Mutations in an antibody Fv against a bacterial UPF0102 protein

The site on the bacterial UPF0102 protein BGO01_10970 posed a mixed chemical problem. Along a helix and the neighboring strands, acidic and basic side chains lay close to leucines and a tyrosine, so a binder had to cover hydrophobic surface while accommodating both kinds of charge. All structures and binding outcomes here were predicted by computer, and none was measured.

Target sequence: MSRRPGTDAEDQAARYLTQLGYTLVTRRFKAQKGEIDLVALDGDTLVFVEVKERLTGFSPEEAVGSRKVSRLISASQEYINKMEEYSRAVRFDVIAIDRDGLRHHIGSIEP

Starting Fv: VH: QVQLVESGAEVKKPGSSVKVSCKASGGISDRHVFSWVRQAPGRGLEWMGRFILLNGRTNYAQNFPGRVTITADKSTSTVYMELRSLTSDDTAVYYCARGDLLTPETVWGQGTMVTVSS VL: AIRMTQSPSTLSASVGDRVTITCRASQTIFKFLAWYQQKPGKAPKLLIYDASKLASGVPSRFSGSGSGTEFTLTISSLQPDDFATYYCQQDGFSPIRTFGQGTRLEIK

Co-folded model of the target and the binder:
């Protein structure tokens, strides 16, 4: 069972990033406290990407964001330690996908 | 039909440059990514580089060190590829291709034959 | 750059045959592989993206599979229109795309 976006949404986000010039490094990195949907490089910047699929309903960004942000930051620290990526700038992006399009929110999550 | 129309065939001398144009009949937008691919007679496809409209970034294949420049002119909906310091090994058909940030669809130009001979 | 190696280089087959073409990447590219068809004097045509997804308008007799470093293109029942050269391309792992050397599918 997975609560992550459907395979098609993750594939769309990954393709978007690589078409934009990013290098895709890892998908679905599993950490002790969660999972990072996509890990990519934008030049020398290490980017951790949350993929959100919005077809219906409400997702209060601030409420879900604080708990989900904490887990994402923790998972990213585990990634950095495991891969010894201590010297890169780090950024957290959100890619939101619905029926009508894709929106890329660069640097939208601050640690 | 949406079409990419490339400039006409060219004959060039070694050491010169060539600049091939690629005009998109339906216009260009920030969601588009343009690539250039060449094919020497009887040979396979060789990716040369691309131009990303959204951020203006380029990527170039390593086997053209410093010889390729890809640019875009949004006002004329035209993308250009310039190849410098030509040799006979550069004789090929040069294709432009338009990709998209959001969909897998690709549109290709008809190809431009560039012949480099002394 | 990521090297893409196709096999075989040339394949002879008859209408109705099932054919398989293999593509190997020099390092993992996950599922970011495309297959193209090209006929003489024509631009390439996209068949498969993301290793296994059919491009718009491509007949269902074409299928793709694989991930990581090894990928296949299969034509389940070869038609006369399928005699062409086929290329795989690393398309999404690295901003520097690379093509395989091509496989020429010839009619017997």
């Amino acid at each position: 069972m997975s609560r992550r976006p459907g395979t098609d949404a993750e594939d769309q986000a990954a393709r978007y990033l690589t078409q934009l010039g990013y290098t895709l490094v890892t998908r679905r990195f599993k950490a002790q406290k969660g999972e990072i949907d996509l890990v990519a490089l934008d030049g020398d910047t290490l980017v951790f990407v949350e993929v959100k699929e919005r077809l219906t309903g409400f997702s209060p960004e601030e409420a879900v964001g604080s708990r989900k942000v904490s887990r994402l930051i923790s998972a990213s620290q585990e990634y950095i330690n495991k891969m010894e990526e201590y010297s890169r700038a780090v950024r957290f992006d959100v890619i939101a996908i619905d029926r009508d399009g894709l929106r890329h929110h660069i640097g939208s999550i601050e640690p | 039909q949406v079409q990419l129309v490339e400039s006409g065939a060219e004959v060039k001398k070694p050491g010169s440059s060539v600049k091939v144009s690629c005009k998109a009949s339906g216009g260009i937008s920030d969601r588009h990514v343009f690539s250039w691919v060449r094919q020497a007679p009887g040979r396979g496809l060789e990716w040369m580089g691309r131009f990303i409209l959204l951020n203006g970034r380029t990527n170039y294949a390593q086997n053209f060190p410093g010889r390729v420049t890809i640019t875009a002119d949004k006002s004329t909906s035209t993308v250009y590829m310039e190849l410098r310091s030509l040799t006979s090994d550069d004789t090929a058909v040069y294709y432009c291709a338009r990709g998209d940030l959001l969909t897998p669809e690709t549109v290709w130009g008809q190809g431009t034959m560039v012949t480099v001979s002394s | 750059a990521i090297r893409m190696t196709q096999s075989p280089s040339t394949l002879s087959a008859s209408v109705g045959d099932r054919v398989t073409i293999t593509c190997r990447a020099s390092q993992t590219i996950f599922k970011f592989l495309a297959w193209y068809q090209q006929k003489p004097g024509k631009a390439p045509k996209l068949l498969i993206y993301d290793a296994s997804k059919l491009a718009s308008g491509v007949p269902s007799r074409f299928s793709g599979s694989g991930s990581g470093t090894e990928f296949t293109l299969t034509i389940s029942s070869l038609q006369p229109d399928d005699f062409a050269t086929y290329y795989c391309q690393q398309d999404g792992f690295s901003p520097i795309r690379t093509f395989g050397q091509g496989t020429r599918l010839e009619i017997k």

HC and LC denote the binder's heavy and light chains, each numbered sequentially. Every round mutated the running best and was compared with it.

Round 1 combined HC Leu101Val and LC Tyr49Ala. The leucine, in CDR-H3, had packed on target Tyr16, Gln19 and Leu20, and the framework tyrosine on target Arg15. Predicted binding hardly changed, so the starting design was kept. Valine no longer reached target Leu20 and alanine made no steady contact. Either those contacts were dispensable, or a new salt bridge from LC Lys31 to target Asp11 helped compensate.

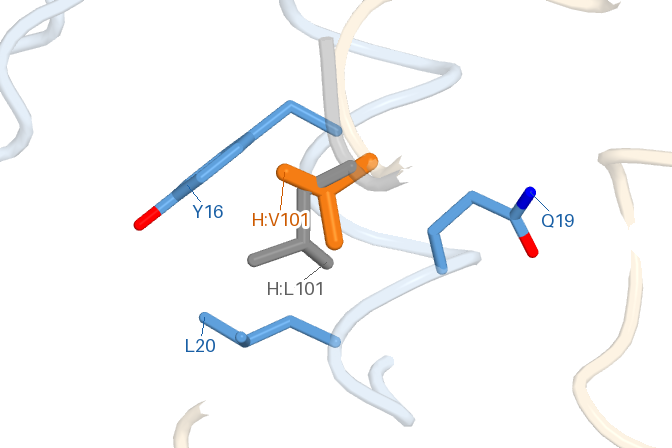
HC Leu101Val beside target Tyr16, Gln19 and Leu20, with the old side chain gray, the new one orange and the target blue. These views use one predicted model apiece and draw its polar contacts as dashes; only those that persist from model to model count as bonds in the text.

Round 2 introduced HC Asn55Arg, LC Lys31Glu and LC Gly92Asp. The asparagine and glycine had hydrogen-bonded to target Leu20 and Thr18 respectively, while the lysine grazed target Thr7 and Asp11. The set was computed to be strongly unfavorable and was dropped. The model could not place the Fv reliably. Repulsion between the glutamate and target Asp11 was plausible, but no mutation could be singled out.

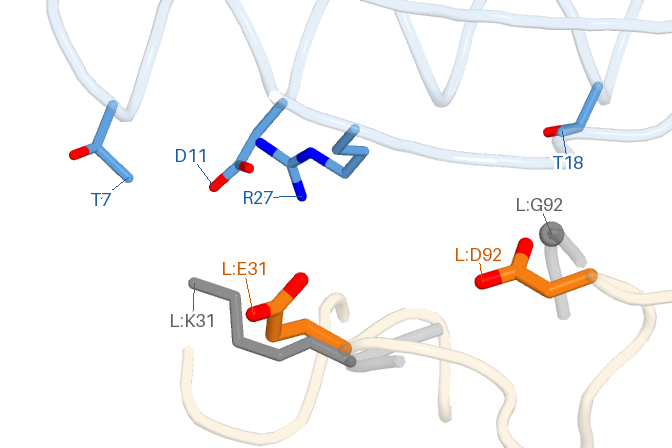
LC Gly92Asp and Lys31Glu laid onto the earlier design's pose, near target Thr7, Asp11, Thr18 and Arg27.

Round 3 tested HC Arg57His, LC Phe32His and LC Gly92Ser. The arginine had formed a salt bridge with target Asp42, the phenylalanine had covered target Ala14 and Leu24, and the glycine had bonded to target Thr18. The variant ranked about level and was not kept. LC His32 preserved the packing, but the salt bridge and hydrogen bond disappeared, suggesting that neither was essential. LC Lys31 again paired with target Asp11.

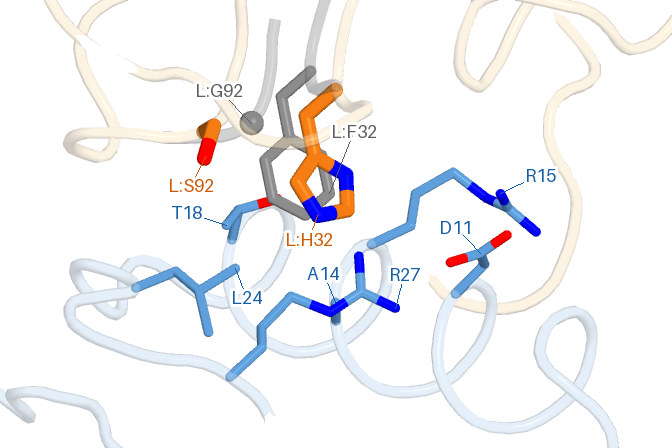
LC Phe32His and Gly92Ser near target Ala14, Thr18 and Leu24.

In round 4, HC Gly99Asp, HC Leu102Val and LC Tyr49Leu replaced a glycine with no steady contact, a leucine brushing target Tyr16 and Leu102, and the tyrosine against target Arg15. The predicted effect was neutral, and the starting design stayed. The aspartate only skimmed target Gln19, and the other two held no contact. Once again, the tyrosine's packing seemed expendable.

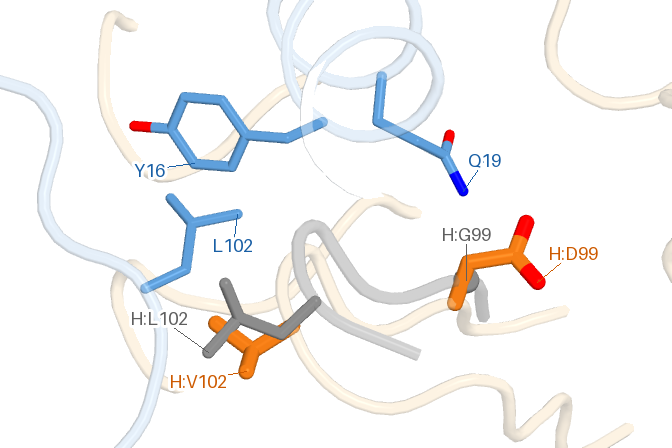
HC Leu102Val and Gly99Asp near target Tyr16, Gln19 and Leu102.

Round 5 paired LC Phe32Leu, at the ring covering target Ala14 and Leu24, with LC Arg97Tyr, at a CDR-L3 residue hydrogen-bonded to target Gln19. The pair was predicted to improve binding and became the running best. Tyrosine kept the hydrogen bond without the charge. Leucine made only light contacts, but nearby LC Phe30 now packed on target Leu24. The smaller side chain may have let CDR-L1 settle differently, though either mutation could have been responsible.

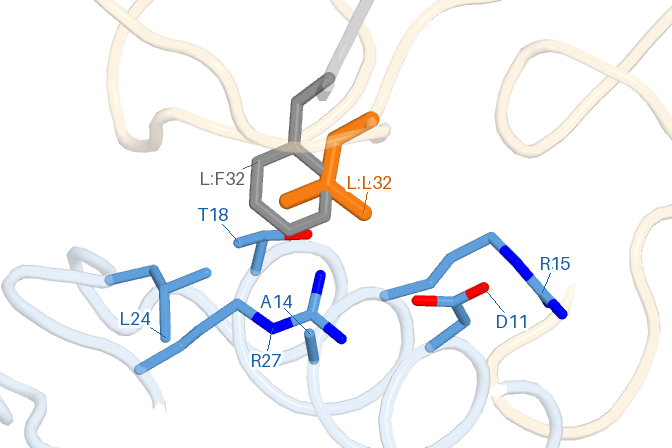
LC Phe32Leu among target Ala14, Arg15, Thr18 and Leu24.

Round 6 tried LC Lys31Tyr and LC Phe93Trp. The lysine had lightly touched target Thr7, Asp11 and Arg27, and the phenylalanine had rested on target Leu24. This variant ranked worse and was discarded. Tryptophan extended the packing to target Val25, while tyrosine made only glancing contacts. These changes did not explain the decline.

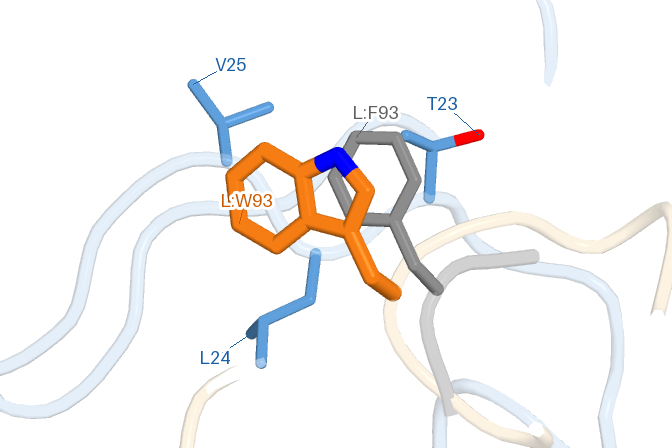
LC Phe93Trp beside target Thr23, Leu24 and Val25.

Round 7 brought HC Val33Ile, LC Ser94Arg and LC Tyr97Trp. The valine and serine had grazed target Gln19 and Thr23 respectively, and the tyrosine had bonded to target Gln19. By the model, the variant was about as likely to bind, and it was not adopted. All three larger side chains made only slight contact. LC Asp91 took over the hydrogen bond to target Gln19, perhaps offsetting its loss.

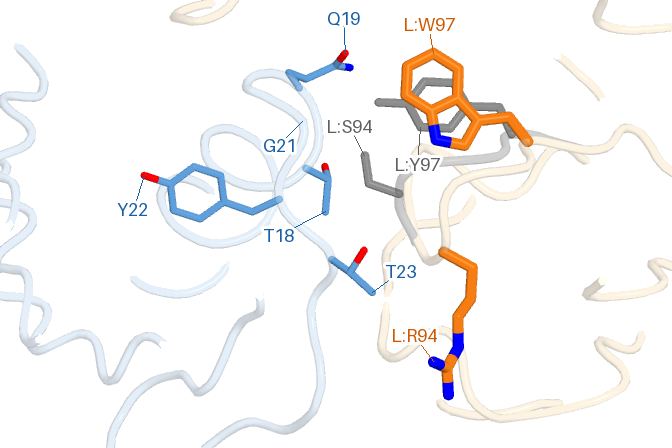
LC Tyr97Trp and Ser94Arg near target Thr18, Gln19 and Thr23.

Round 8 made LC Lys31Arg and LC Tyr49Gln, changing the lysine loosely against target Asp11 and the tyrosine on target Arg15. The predicted effect was negative, so both were dropped. Arginine formed a salt bridge with target Asp11, and glutamine still packed on target Arg15. The cause was not apparent, but an added ion pair did not guarantee a better ranking.

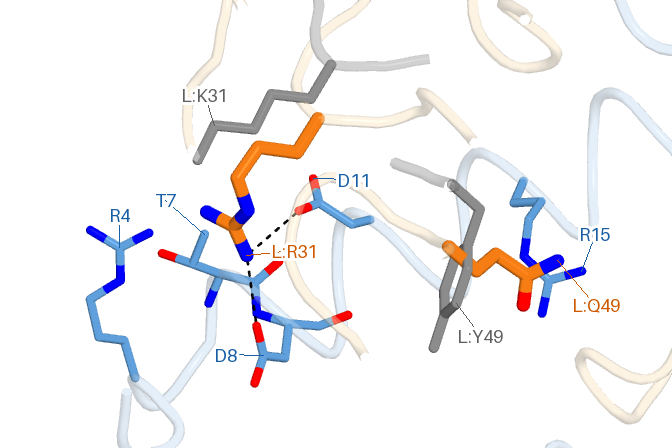
LC Lys31Arg and Tyr49Gln near target Asp8, Asp11 and Arg15.

Round 9 tested LC Leu32His alone, where leucine had brushed target Arg15, Thr18 and Leu24. The ranking barely moved, and leucine stayed. Histidine packed on target Leu24 and hydrogen-bonded to target Arg27, while LC Phe30 lost its hold on target Leu24. This looked like an even trade.

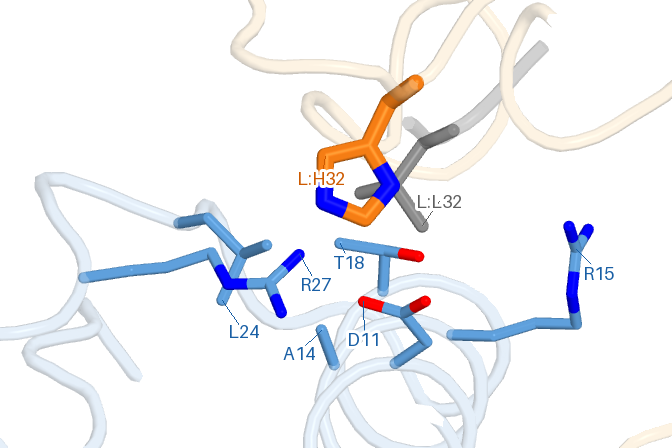
LC Leu32His near target Thr18, Leu24 and Arg27.

In round 10, LC Phe30Leu replaced a CDR-L1 ring lying across target Leu24, Val25, Thr26 and Arg27. The mutation was predicted to impair binding severely and was rejected. Leucine reached only target Arg27. Because this was the sole change, it suggested that the strand needed a broad, flat side chain, and that hydrophobicity alone was insufficient.

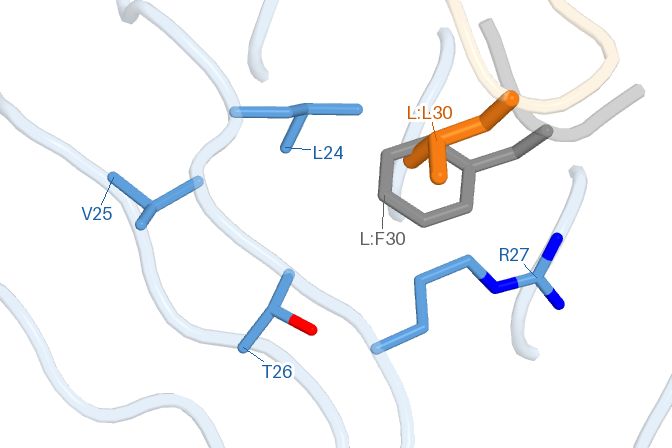
LC Phe30Leu against target Leu24, Val25, Thr26 and Arg27.

Round 11 combined LC Leu32Phe with LC Tyr49Trp. The leucine had lightly touched target Arg15, Thr18 and Leu24, and the tyrosine had packed on target Arg15. The model judged the variant less likely to bind, and it was set aside. Phenylalanine packed on target Ala14 and Arg15, tryptophan found no steady contact, and LC Asp91 gained a salt bridge to target Arg15. LC Phe30 slipped off target Thr26, so the added bulk may have disturbed its fit.

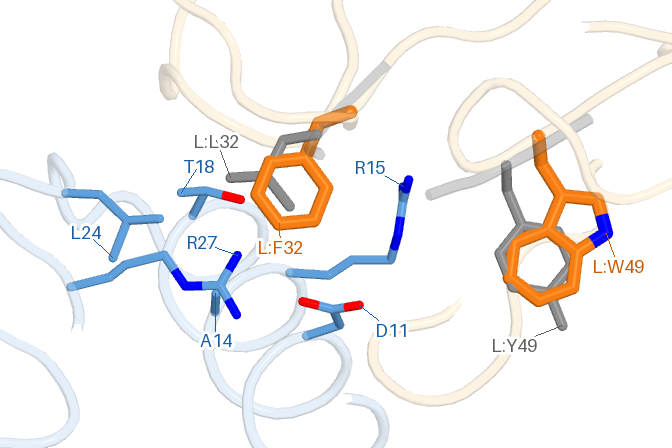
LC Leu32Phe and Tyr49Trp near target Ala14, Arg15 and Leu24.

Round 12 made the single mutation LC Asp91Ile, at a CDR-L3 residue that had scarcely reached target Thr18. It was computed to be favorable and joined the running best. Isoleucine packed on target Arg15 and made a backbone hydrogen bond with target Thr18, while HC Asp100 regained its backbone bond to target Gln19. Replacing a poorly paired carboxylate probably reduced the cost of shedding water and gave the arginine's aliphatic stem a surface to rest on.

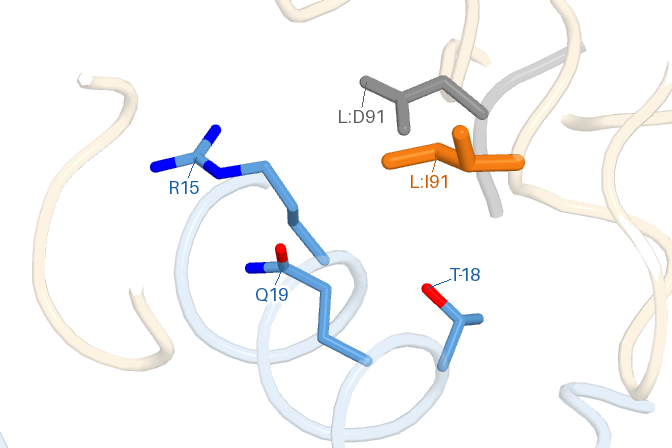
LC Asp91Ile beside target Arg15, Thr18 and Gln19.

Round 13 tested HC His32Tyr, HC Leu102Tyr and LC Lys31Thr. The histidine had held no steady contact, the leucine had skimmed target Gln12 and Leu102, and the lysine had grazed target Thr7, Asp11 and Arg27. The predicted effect was positive, and all three were carried forward. HC Tyr102 packed on target Tyr16 and Leu102, LC Thr31 hydrogen-bonded to target Asp11 and Arg27, and HC Tyr32 stayed out of contact. A wider ring and a hydroxyl able to both donate and accept hydrogen bonds were plausible contributors, though neither was tested alone.

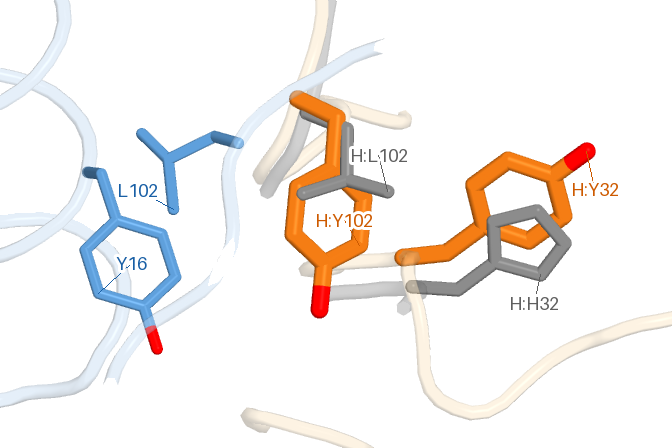
HC Leu102Tyr and His32Tyr, with target Tyr16 and Leu102.

In round 14, HC Thr103Ser trimmed a CDR-H3 residue at the fringe of target Arg15. Predicted binding was essentially unchanged, and threonine was retained. Serine made no steady contact, so the lost methyl group had probably contributed little.

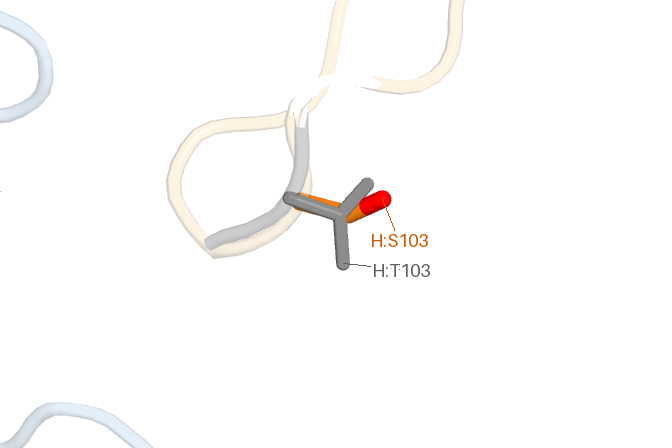
HC Thr103Ser, with no target residue close enough to be drawn.

Round 15 paired HC Thr103Ser with HC Gly99Ile, at residues lightly touching target Arg15 and Gln19 respectively. The variant ranked much the same and was not kept. Isoleucine packed on target Gln19, but HC Val33 and HC Asp100 lost their contacts with that glutamine, apparently canceling any benefit.

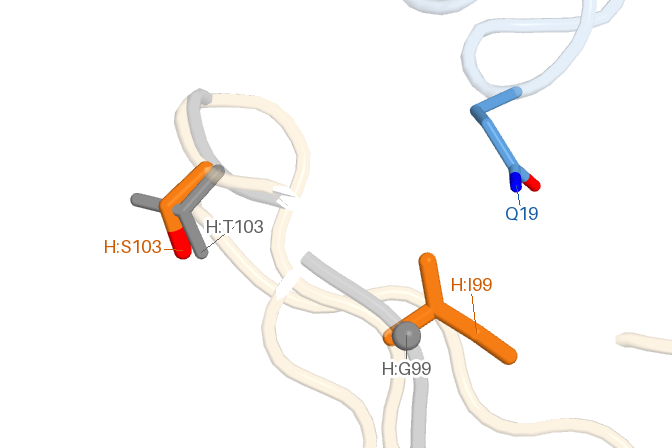
HC Gly99Ile and Thr103Ser, with target Gln19.

Round 16 tried LC Leu32Tyr and LC Ile91Ser. The leucine had by then packed on target Ala14 and Arg15, and the isoleucine had engaged target Arg15 and Thr18. The pair was computed to be unfavorable and was dropped. Tyrosine packed on target Asp11, Ala14 and Leu24 and bonded to target Arg27, but serine made no steady contact. LC Thr31 lost both hydrogen bonds, and LC Phe30 left target Leu24. The tyrosine likely competed with its neighbors, while serine gave up useful nonpolar packing.

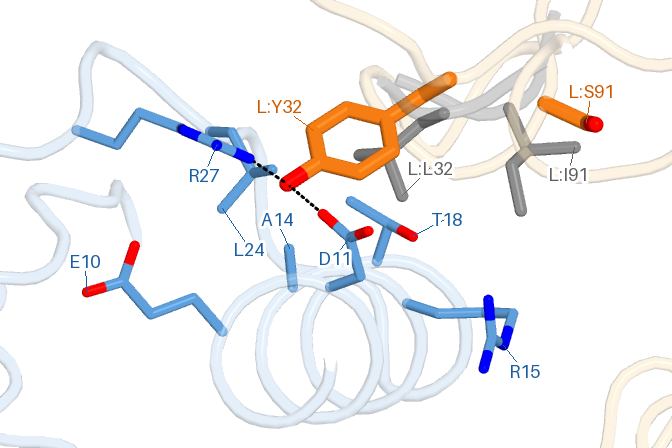
LC Leu32Tyr and Ile91Ser near target Asp11, Ala14, Arg15, Thr18, Leu24 and Arg27.

The best design overall came from round 13 and ranked far better than the start, with a confidently predicted interface. It carried HC His32Tyr and Leu102Tyr, and LC Lys31Thr, Phe32Leu, Asp91Ile and Arg97Tyr.

Final Fv: VH: QVQLVESGAEVKKPGSSVKVSCKASGGISDRYVFSWVRQAPGRGLEWMGRFILLNGRTNYAQNFPGRVTITADKSTSTVYMELRSLTSDDTAVYYCARGDLYTPETVWGQGTMVTVSS VL: AIRMTQSPSTLSASVGDRVTITCRASQTIFTLLAWYQQKPGKAPKLLIYDASKLASGVPSRFSGSGSGTEFTLTISSLQPDDFATYYCQQIGFSPIYTFGQGTRLEIK

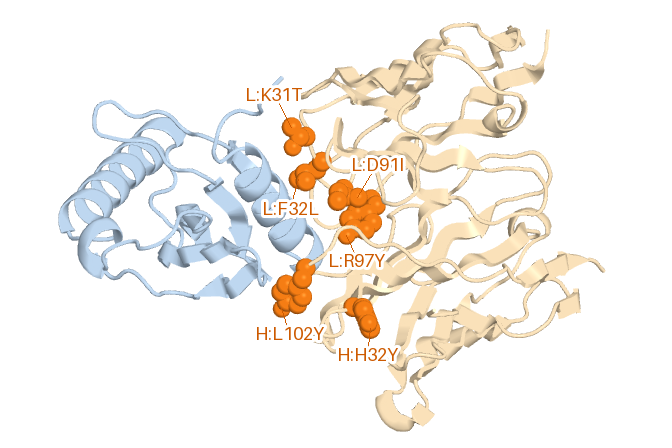
The final complex, with the target pale blue, the binder pale orange and the side chains that differ from the start as orange spheres.

The predictions most clearly favored an aromatic ring at LC 30, across the target strand from Leu24 to Arg27, and a branched hydrophobe at LC 91, against target Arg15. With less certainty, they favored a small hydroxyl side chain at LC 31 between target Asp11 and Arg27, leucine or histidine at LC 32, and tyrosine at LC 97 and HC 102. Hydrophobic HC Ile52, Leu54 and Leu101 covered target Leu20, and LC Asp50 and Lys53 paired with the helix's charges, although none was tested alone.

The predictions argued against shrinking LC 30 or returning LC 91 to a small polar or acidic residue. Combinations that placed glutamate, arginine or tyrosine at LC 31, or a bulky ring in place of LC Leu32, also ranked worse. Extra contacts did not help when neighboring residues lost theirs.